The target is an acetyltransferase (GNAT) domain-containing protein from Maricaulis. Its binding site spans a stretch of beta sheet, the adjoining loops and a helical patch.

Target sequence: MPPEMLSGEGGAIRLCEHLEPRAPTHVPTLRYAIEAAGQTVGEVRVRLGDSDDLKRHFGQIGYEVYPAYRGRGHASLACQLALTVMRDLGYGEAWITCNPENLASRRVCDKAGAELVEIIDIPVEHVMYEHGIRQKCRYRIVL

The starting design is a 65-residue minibinder: MSEKFKEFLEELDPEERKRVKEIYEKHGGKLTQETVDSIDEYLYIVGRQNIERAYNALIDILRNQ

The predicted pose of the binder on its target:
Amino acid sequence: MPPEMLSGEGGAIRLCEHLEPRAPTHVPTLRYAIEAAGQTVGEVRVRLGDSDDLKRHFGQIGYEVYPAYRGRGHASLACQLALTVMRDLGYGEAWITCNPENLASRRVCDKAGAELVEIIDIPVEHVMYEHGIRQKCRYRIVL
Amino acid sequence: MSEKFKEFLEELDPEERKRVKEIYEKHGGKLTQETVDSIDEYLYIVGRQNIERAYNALIDILRNQ
């Protein structure tokens, strides 16, 4: 069972929703609100499973901080707490992907101690390619 | 395009808005279930927060055309 809430230095994540897949490319997903100083400042998602598509393209952890709260370490803390969620669920490793030009996300991965394993090209037949995504950084963290 | 859909677009980040408009135009400038599903797929790919709320908003717009 996933944790309802996890806290760290300067913030917390709170489970809001267990999302069911709406399409074949979706997976069950834990949606957490990122909370700091009594406010919701963003969202972190834990995508459940260990398929190649998940580990190579979508990633098992995704996060977004509201624009007004960016640059304050919220995504980094939320990512670290989400890794604890994954550890509690029995995962031995976590895979996080991001576009290579997304420097903020890459810094979050670096701060979490993730290893950049490779930068891959998105296959032309993948739906991400249709939407202009050409490459993904693949970051791995042993849990 | 409807005023409700224009309002939906204004809530998106500029990059998201641009792509969603492109998807809408690729579907003939019509908000059909196919259009909504394509937009939902894109928003899922880019990891848009509150994606269920966005999907429900699009469904509401579709149902009230």

The binder's second and third helices meet the helical patch at target F58, V127, M128, E130 and H131. The loop after helix 3 lies along target strand residues E43, R45 and E64, and helix 4 reaches target L19 and R22.

All structures and binding effects here are computed, not measured. Each mutant is built on and compared with the best design so far, the incumbent. Changes come in pairs, so their separate effects are uncertain.

## Positions 38 and 51

What happens with S to K at position 38 and I to Y at position 51? Predicted binding is improved. S38 has no steady contact, whereas lysine forms a salt bridge with target E130 and rests against H131. In helix 4, I51 only grazes target L19 and R22, while the larger tyrosine settles against L19 and R45. Either new contact could explain the gain. Both changes carry forward in the new incumbent.

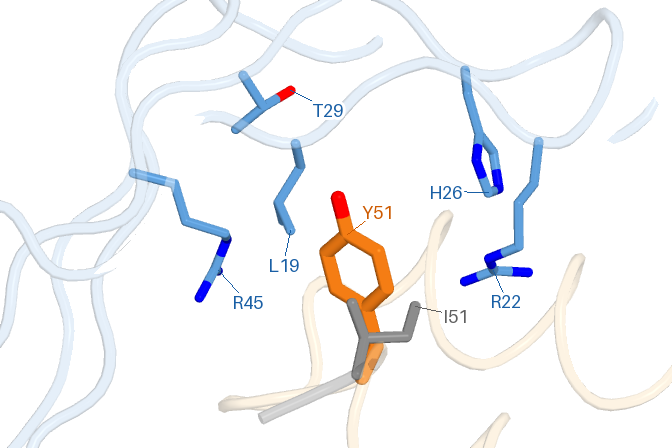
I to Y at position 51 near target L19, R22 and R45, with the old side chain gray, the new one orange and target residues blue. The close-ups each come from a single predicted structure, whose polar contacts are dashed; the text goes by what most predictions agree on, which may be fewer bonds.

## Positions 41 and 55

How does the binder take E to D at position 41 and Y to I at position 55? Predicted affinity decreases sharply, and the mutant cannot be placed reliably. In the incumbent, E41 touches target V127 and hydrogen-bonds to H131, while Y55 lies against target R22. Both replacements are shorter and may fall short of these partners.

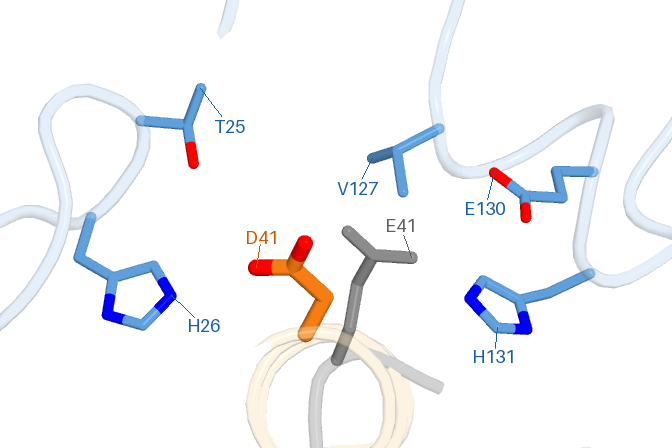
E to D at position 41, beside target V127, E130 and H131.

## Positions 45 and 51

What comes of I to L at position 45 and Y to F at position 51? The mutant comes out far behind in the prediction. Leucine keeps the contacts with target F58, V127 and M128 and adds H131. Phenylalanine holds target L19 but loses R45, suggesting a role for the tyrosine hydroxyl, though leucine's different branching may also matter.

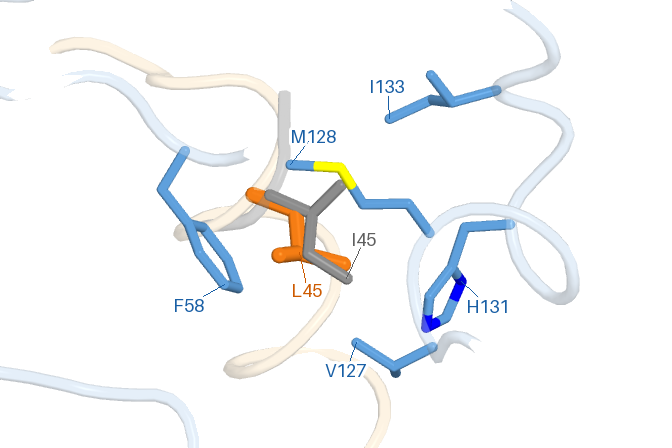
I to L at position 45, among target F58, V127, M128 and H131.

## Positions 42 and 52

What about Y to Q at position 42 and E to Y at position 52? Predicted binding is greatly reduced. Q42 swaps ring contact with target H131 for a hydrogen bond. Y52 reaches target E17 and hydrogen-bonds to R31, but gives up the salt bridge to R22. Binder D40 also loses its bridge to R22, and R19 and K38 loosen around H131. The new bonds apparently cannot cover these losses.

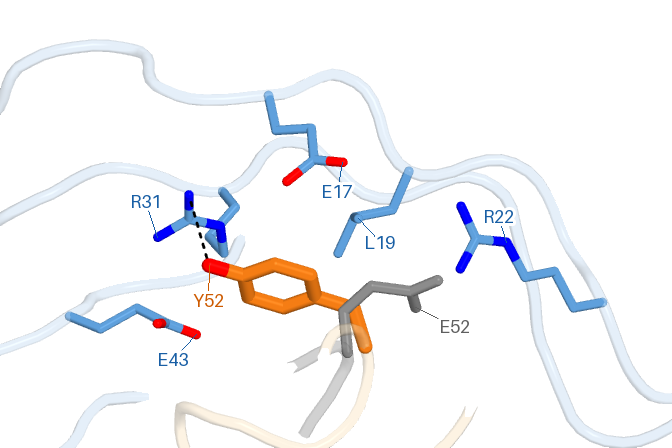
E to Y at position 52, near target E17, L19, R22 and R31.

## Positions 44 and 47

How do Y to K at position 44 and G to A at position 47 fare? They are predicted to diminish binding severely, leaving no dependable model of the complex. Y44 nestles against target H26 and F58 and hydrogen-bonds to the V27 backbone, a job lysine is poorly shaped for. G47 bonds through its backbone to target R45, and even a methyl group might disturb that loop.

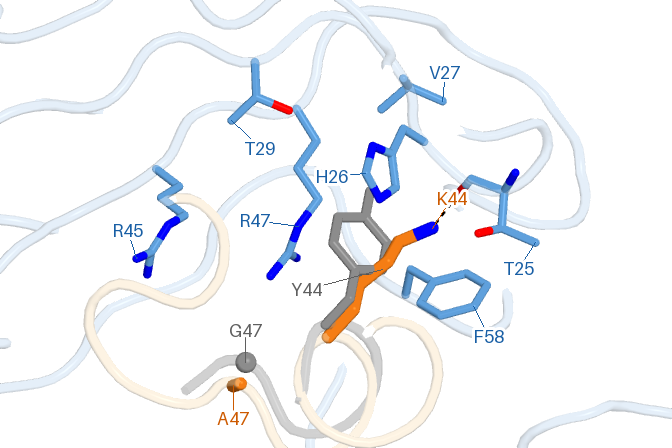
Y to K at position 44 and G to A at position 47, with target H26, V27, R45 and F58.

## Positions 41 and 50

What follows from E to P at position 41 and N to Q at position 50? Predicted affinity falls steeply, and the binder's placement is uncertain. Proline cannot reproduce the E41 hydrogen bond to target H131 and tends to distort helices. Glutamine lengthens a loop residue whose backbone bonds to target E43, with unknown consequences.

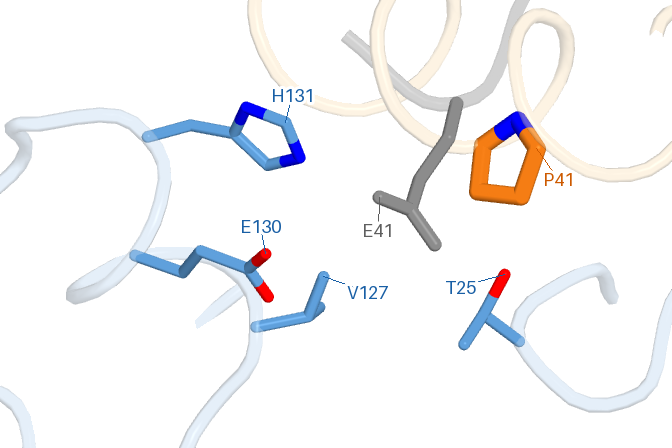
E to P at position 41, next to target V127, E130 and H131.

## Positions 19 and 42

Where do R to N at position 19 and Y to L at position 42 leave the design? It comes out behind in the prediction. Binder R19, in helix 2, hydrogen-bonds to target H131 and the E130 backbone; asparagine, probably too short, makes no lasting contact. L42 still touches H131, but binder K38 slips off it.

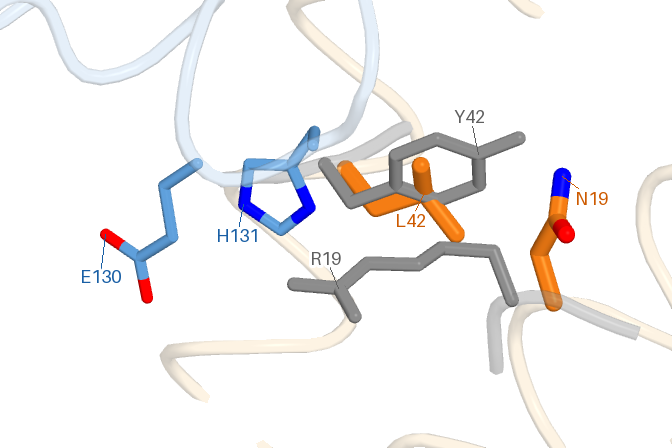
R to N at position 19 and Y to L at position 42, facing target E130 and H131.

## Positions 41 and 45

What do E to V at position 41 and I to V at position 45 do? They are expected to reduce affinity. V45 keeps isoleucine's hydrophobic partners and adds target H131. V41 trades target V127 and H131 for T25, and binder K38 loses both E130 and H131. Removing an acid near E130 should ease repulsion, but the lost polar network seems to count for more.

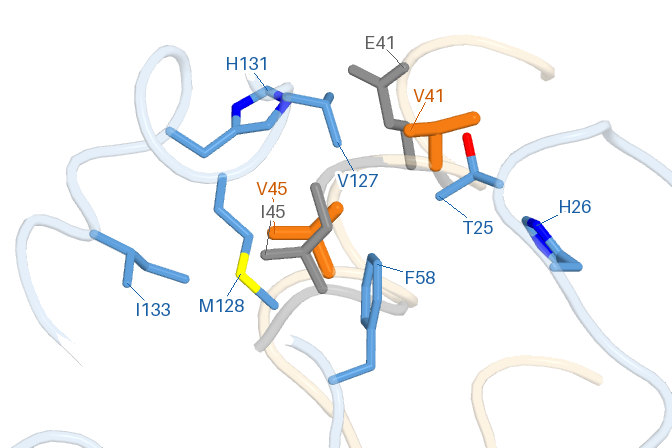
E to V at position 41 and I to V at position 45, with target T25, F58, V127 and H131.

## Positions 48 and 55

What is the effect of R to Y at position 48 and Y to F at position 55? Predicted affinity decreases. R48 only brushes the target, Y48 finds no stable partner, and F55 still lies against target R22. The cost may be indirect, since binder N50 loses its backbone bond to target E43 and Y51 leaves L19.

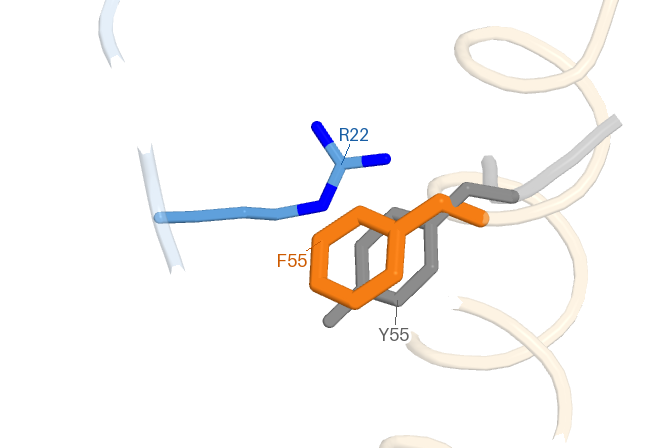
Y to F at position 55, beside target R22.

## Positions 44 and 51

What if Y goes to F at both position 44 and position 51? Predicted binding drops a long way. F44 keeps target H26 and F58 and adds T25, but cannot hydrogen-bond to the V27 backbone. F51 again loses target R45, and binder Q49 loses its backbone bond to E64. One or both hydroxyls appear to matter.

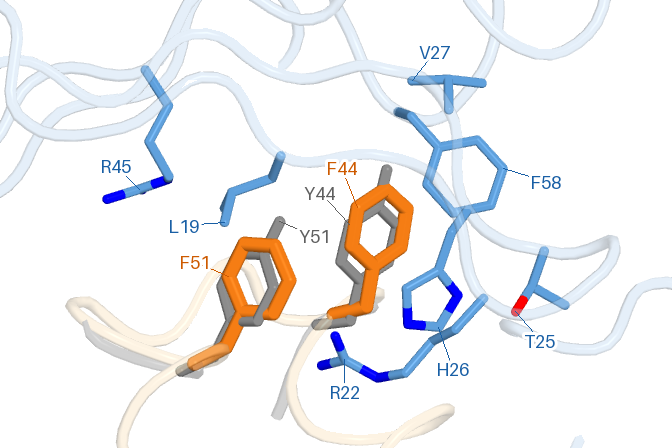
Y to F at positions 44 and 51, with target L19, H26, V27, R45 and F58.

## Positions 41 and 50 again

How does E to H at position 41 go with N to K at position 50? The mutant falls far behind in the prediction, with no trustworthy bound arrangement. Histidine may not mimic glutamate's bond to target H131, and lysine might be repelled by nearby target R31. Neither idea can be checked without a reliable structure.

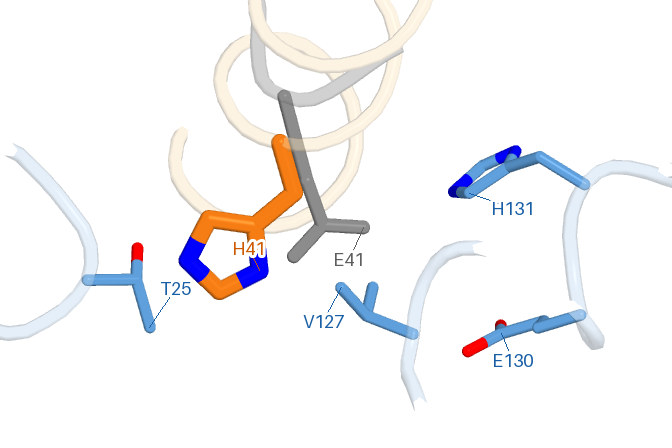
E to H at position 41, near target V127, E130 and H131.

## Positions 19 and 47

What results from R to K at position 19 and G to D at position 47? Predicted affinity decreases greatly. D47 keeps the backbone bond to target R45 and adds salt bridges to R45 and R47. K19, despite retaining the charge, loses arginine's hydrogen bonds to target E130 and H131. That loss, or loop strain from replacing glycine, may outweigh the new bridges.

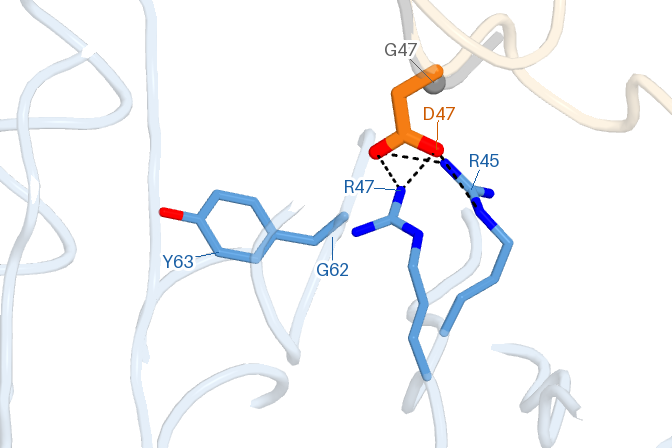
G to D at position 47, alongside target R45 and R47.

## Positions 46 and 52

How does the design respond to V to R at position 46 and E to R at position 52? Predicted binding is much reduced. Position 46 has no steady contact either way. R52 keeps target L19 but exchanges the R22 salt bridge for one with E17. Binder N50 also loses its bond to target E43, so the charge reversal may shift the neighboring loop.

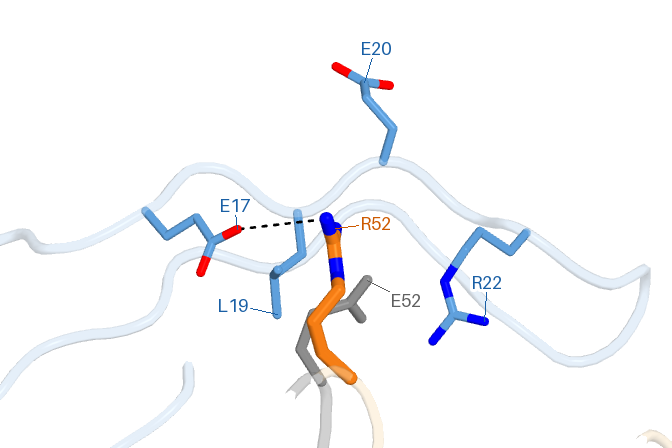
E to R at position 52, with target E17, L19 and R22.

## Positions 45 and 46

What about I to F at position 45 and V to I at position 46? The pair is expected to reduce affinity substantially. F45 keeps target V127 and M128 but leaves F58 for T25, suggesting that a ring fits this patch poorly. I46 merely skims target I133, and binder N50 loses its E43 bond.

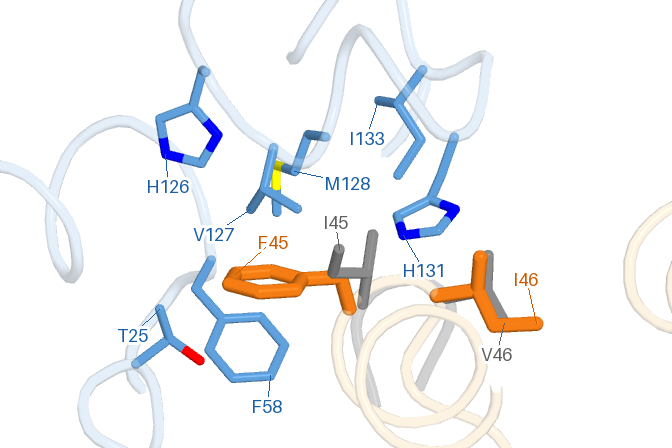
I to F at position 45 and V to I at position 46, near target F58, V127, M128 and I133.

## Positions 19 and 47 again

What do R to M at position 19 and G to L at position 47 bring? The mutant lands far behind in the prediction. Methionine cannot supply arginine's hydrogen bonds and has no steady contact. L47 loses the backbone bond to target R45, while binder Y44 and N50 lose theirs to V27 and E43, as though the loop were pushed away.

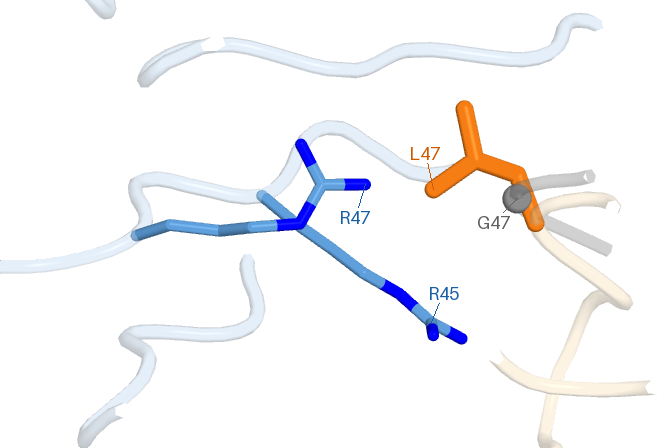
G to L at position 47, next to target R45 and R47.

## Positions 23 and 48

How do I to K at position 23 and R to V at position 48 turn out? Predicted affinity drops sharply. Where I23 grazes target H131, lysine hydrogen-bonds to it, but binder R19 loses its own bond there and K38 loses contact, perhaps through crowding. V48 hardly meets the target, and binder Q49 loses its backbone bond to E64.

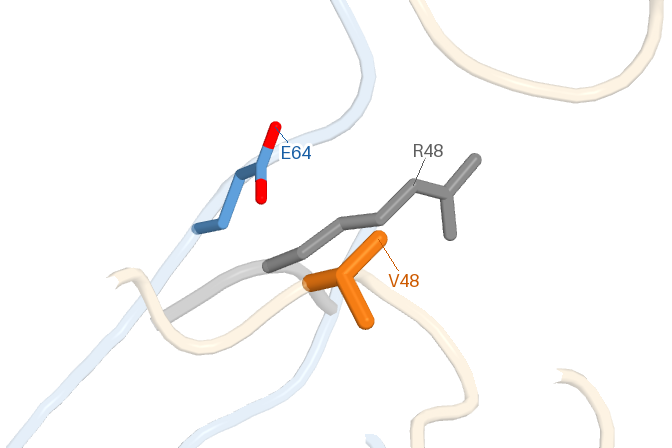
R to V at position 48, near target E64.

## Positions 40 and 42

What happens with D to E at position 40 and Y to M at position 42? They are predicted to diminish binding markedly. E40 keeps the salt bridge to target R22 and adds a hydrogen bond to H26, and M42 still touches H131. Yet binder R19 and K38 loosen around H131, and G47 loses its bond to target R45. Tyrosine may help organize the side chains around H131.

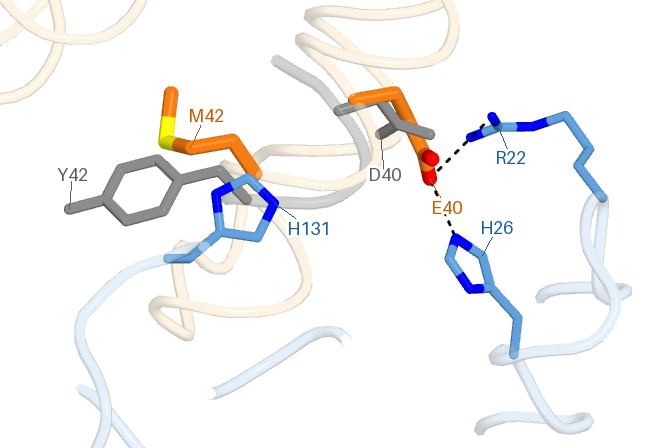
D to E at position 40 and Y to M at position 42, with target R22, H26 and H131.

## Positions 48 and 49

What comes of R to F at position 48 and Q to P at position 49? Predicted binding is improved. F48 makes only glancing contact. P49 stays against target E64 and Y66, though it gives up E43 and the backbone bond to E64. Binder N50 gains contact with target R31, and D40 a hydrogen bond to H26. Proline may stiffen the loop favorably, or removing arginine may ease repulsion from target R45, though that did not rescue the Y48 or V48 mutants. Both changes join the incumbent.

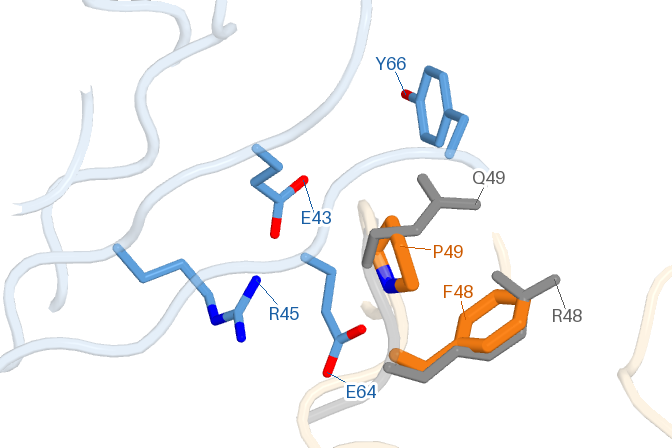
R to F at position 48 and Q to P at position 49, with target E43, R45, E64 and Y66.

## Positions 45 and 50

How do I to Y at position 45 and N to T at position 50 fare? Predicted binding is greatly reduced. Y45 keeps target F58 and V127 but loses M128 and H131, and T50 loses both R31 and the backbone bond to E43. Binder F48 gains contacts, but R19 and K38 lose some near target H131, possibly displaced by the bulkier ring.

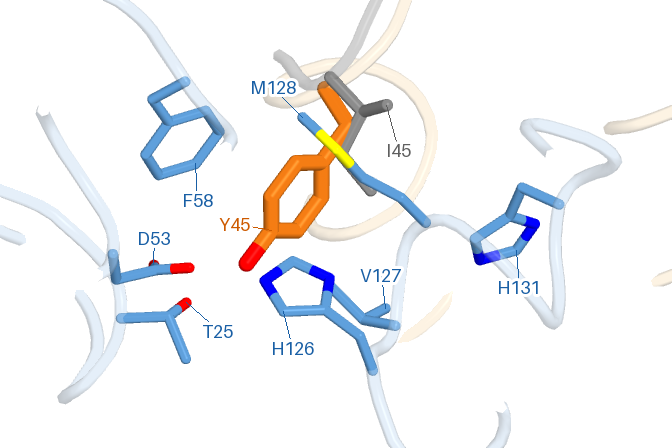
I to Y at position 45, among target F58, V127, M128 and H131.

## What this target wants

The best design carries K38, F48, P49 and Y51. It comes out far ahead of the start in the prediction, with a confidently modelled interface.

Its sequence: MSEKFKEFLEELDPEERKRVKEIYEKHGGKLTQETVDKIDEYLYIVGFPNYERAYNALIDILRNQ

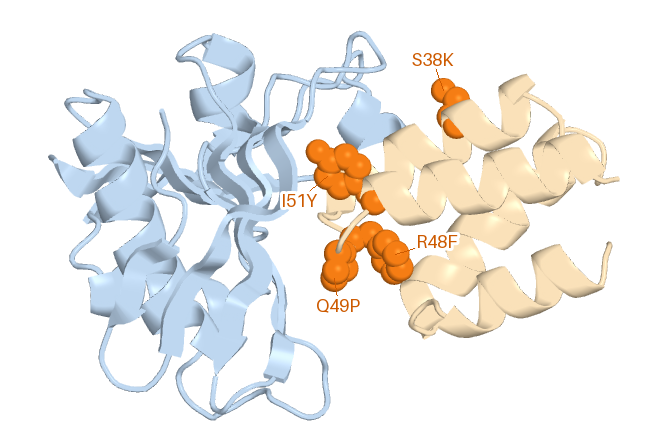
The final complex, with the target pale blue, the binder pale orange and side chains that differ from the start as orange spheres.

At the helical patch, the predictions favor surrounding target E130 and H131 with long polar side chains, binder R19, K38 and E41, supported by the ring of Y42. Position 45 suits isoleucine, which fits against target F58, V127 and M128. Position 44 suits tyrosine, whose ring meets target H26 and F58 while its hydroxyl reaches the V27 backbone.

Along the sheet, they favor glycine at binder position 47 and asparagine at 50, making backbone bonds to target R45 and E43, with the F48 and P49 pair between them. Target R22 is best served by acids at binder positions 40 and 52 and tyrosine at 55, and target L19 and R45 by tyrosine at 51.

Since changes are paired, the warnings are inferences too. The predictions argue against shortening R19 or E41, removing the hydroxyls at 44 and 51, putting a ring at 45, or adding a side chain at 47. They also discourage gaining a salt bridge or hydrogen bond at the expense of the network around target H131 or the loop's hold on the sheet.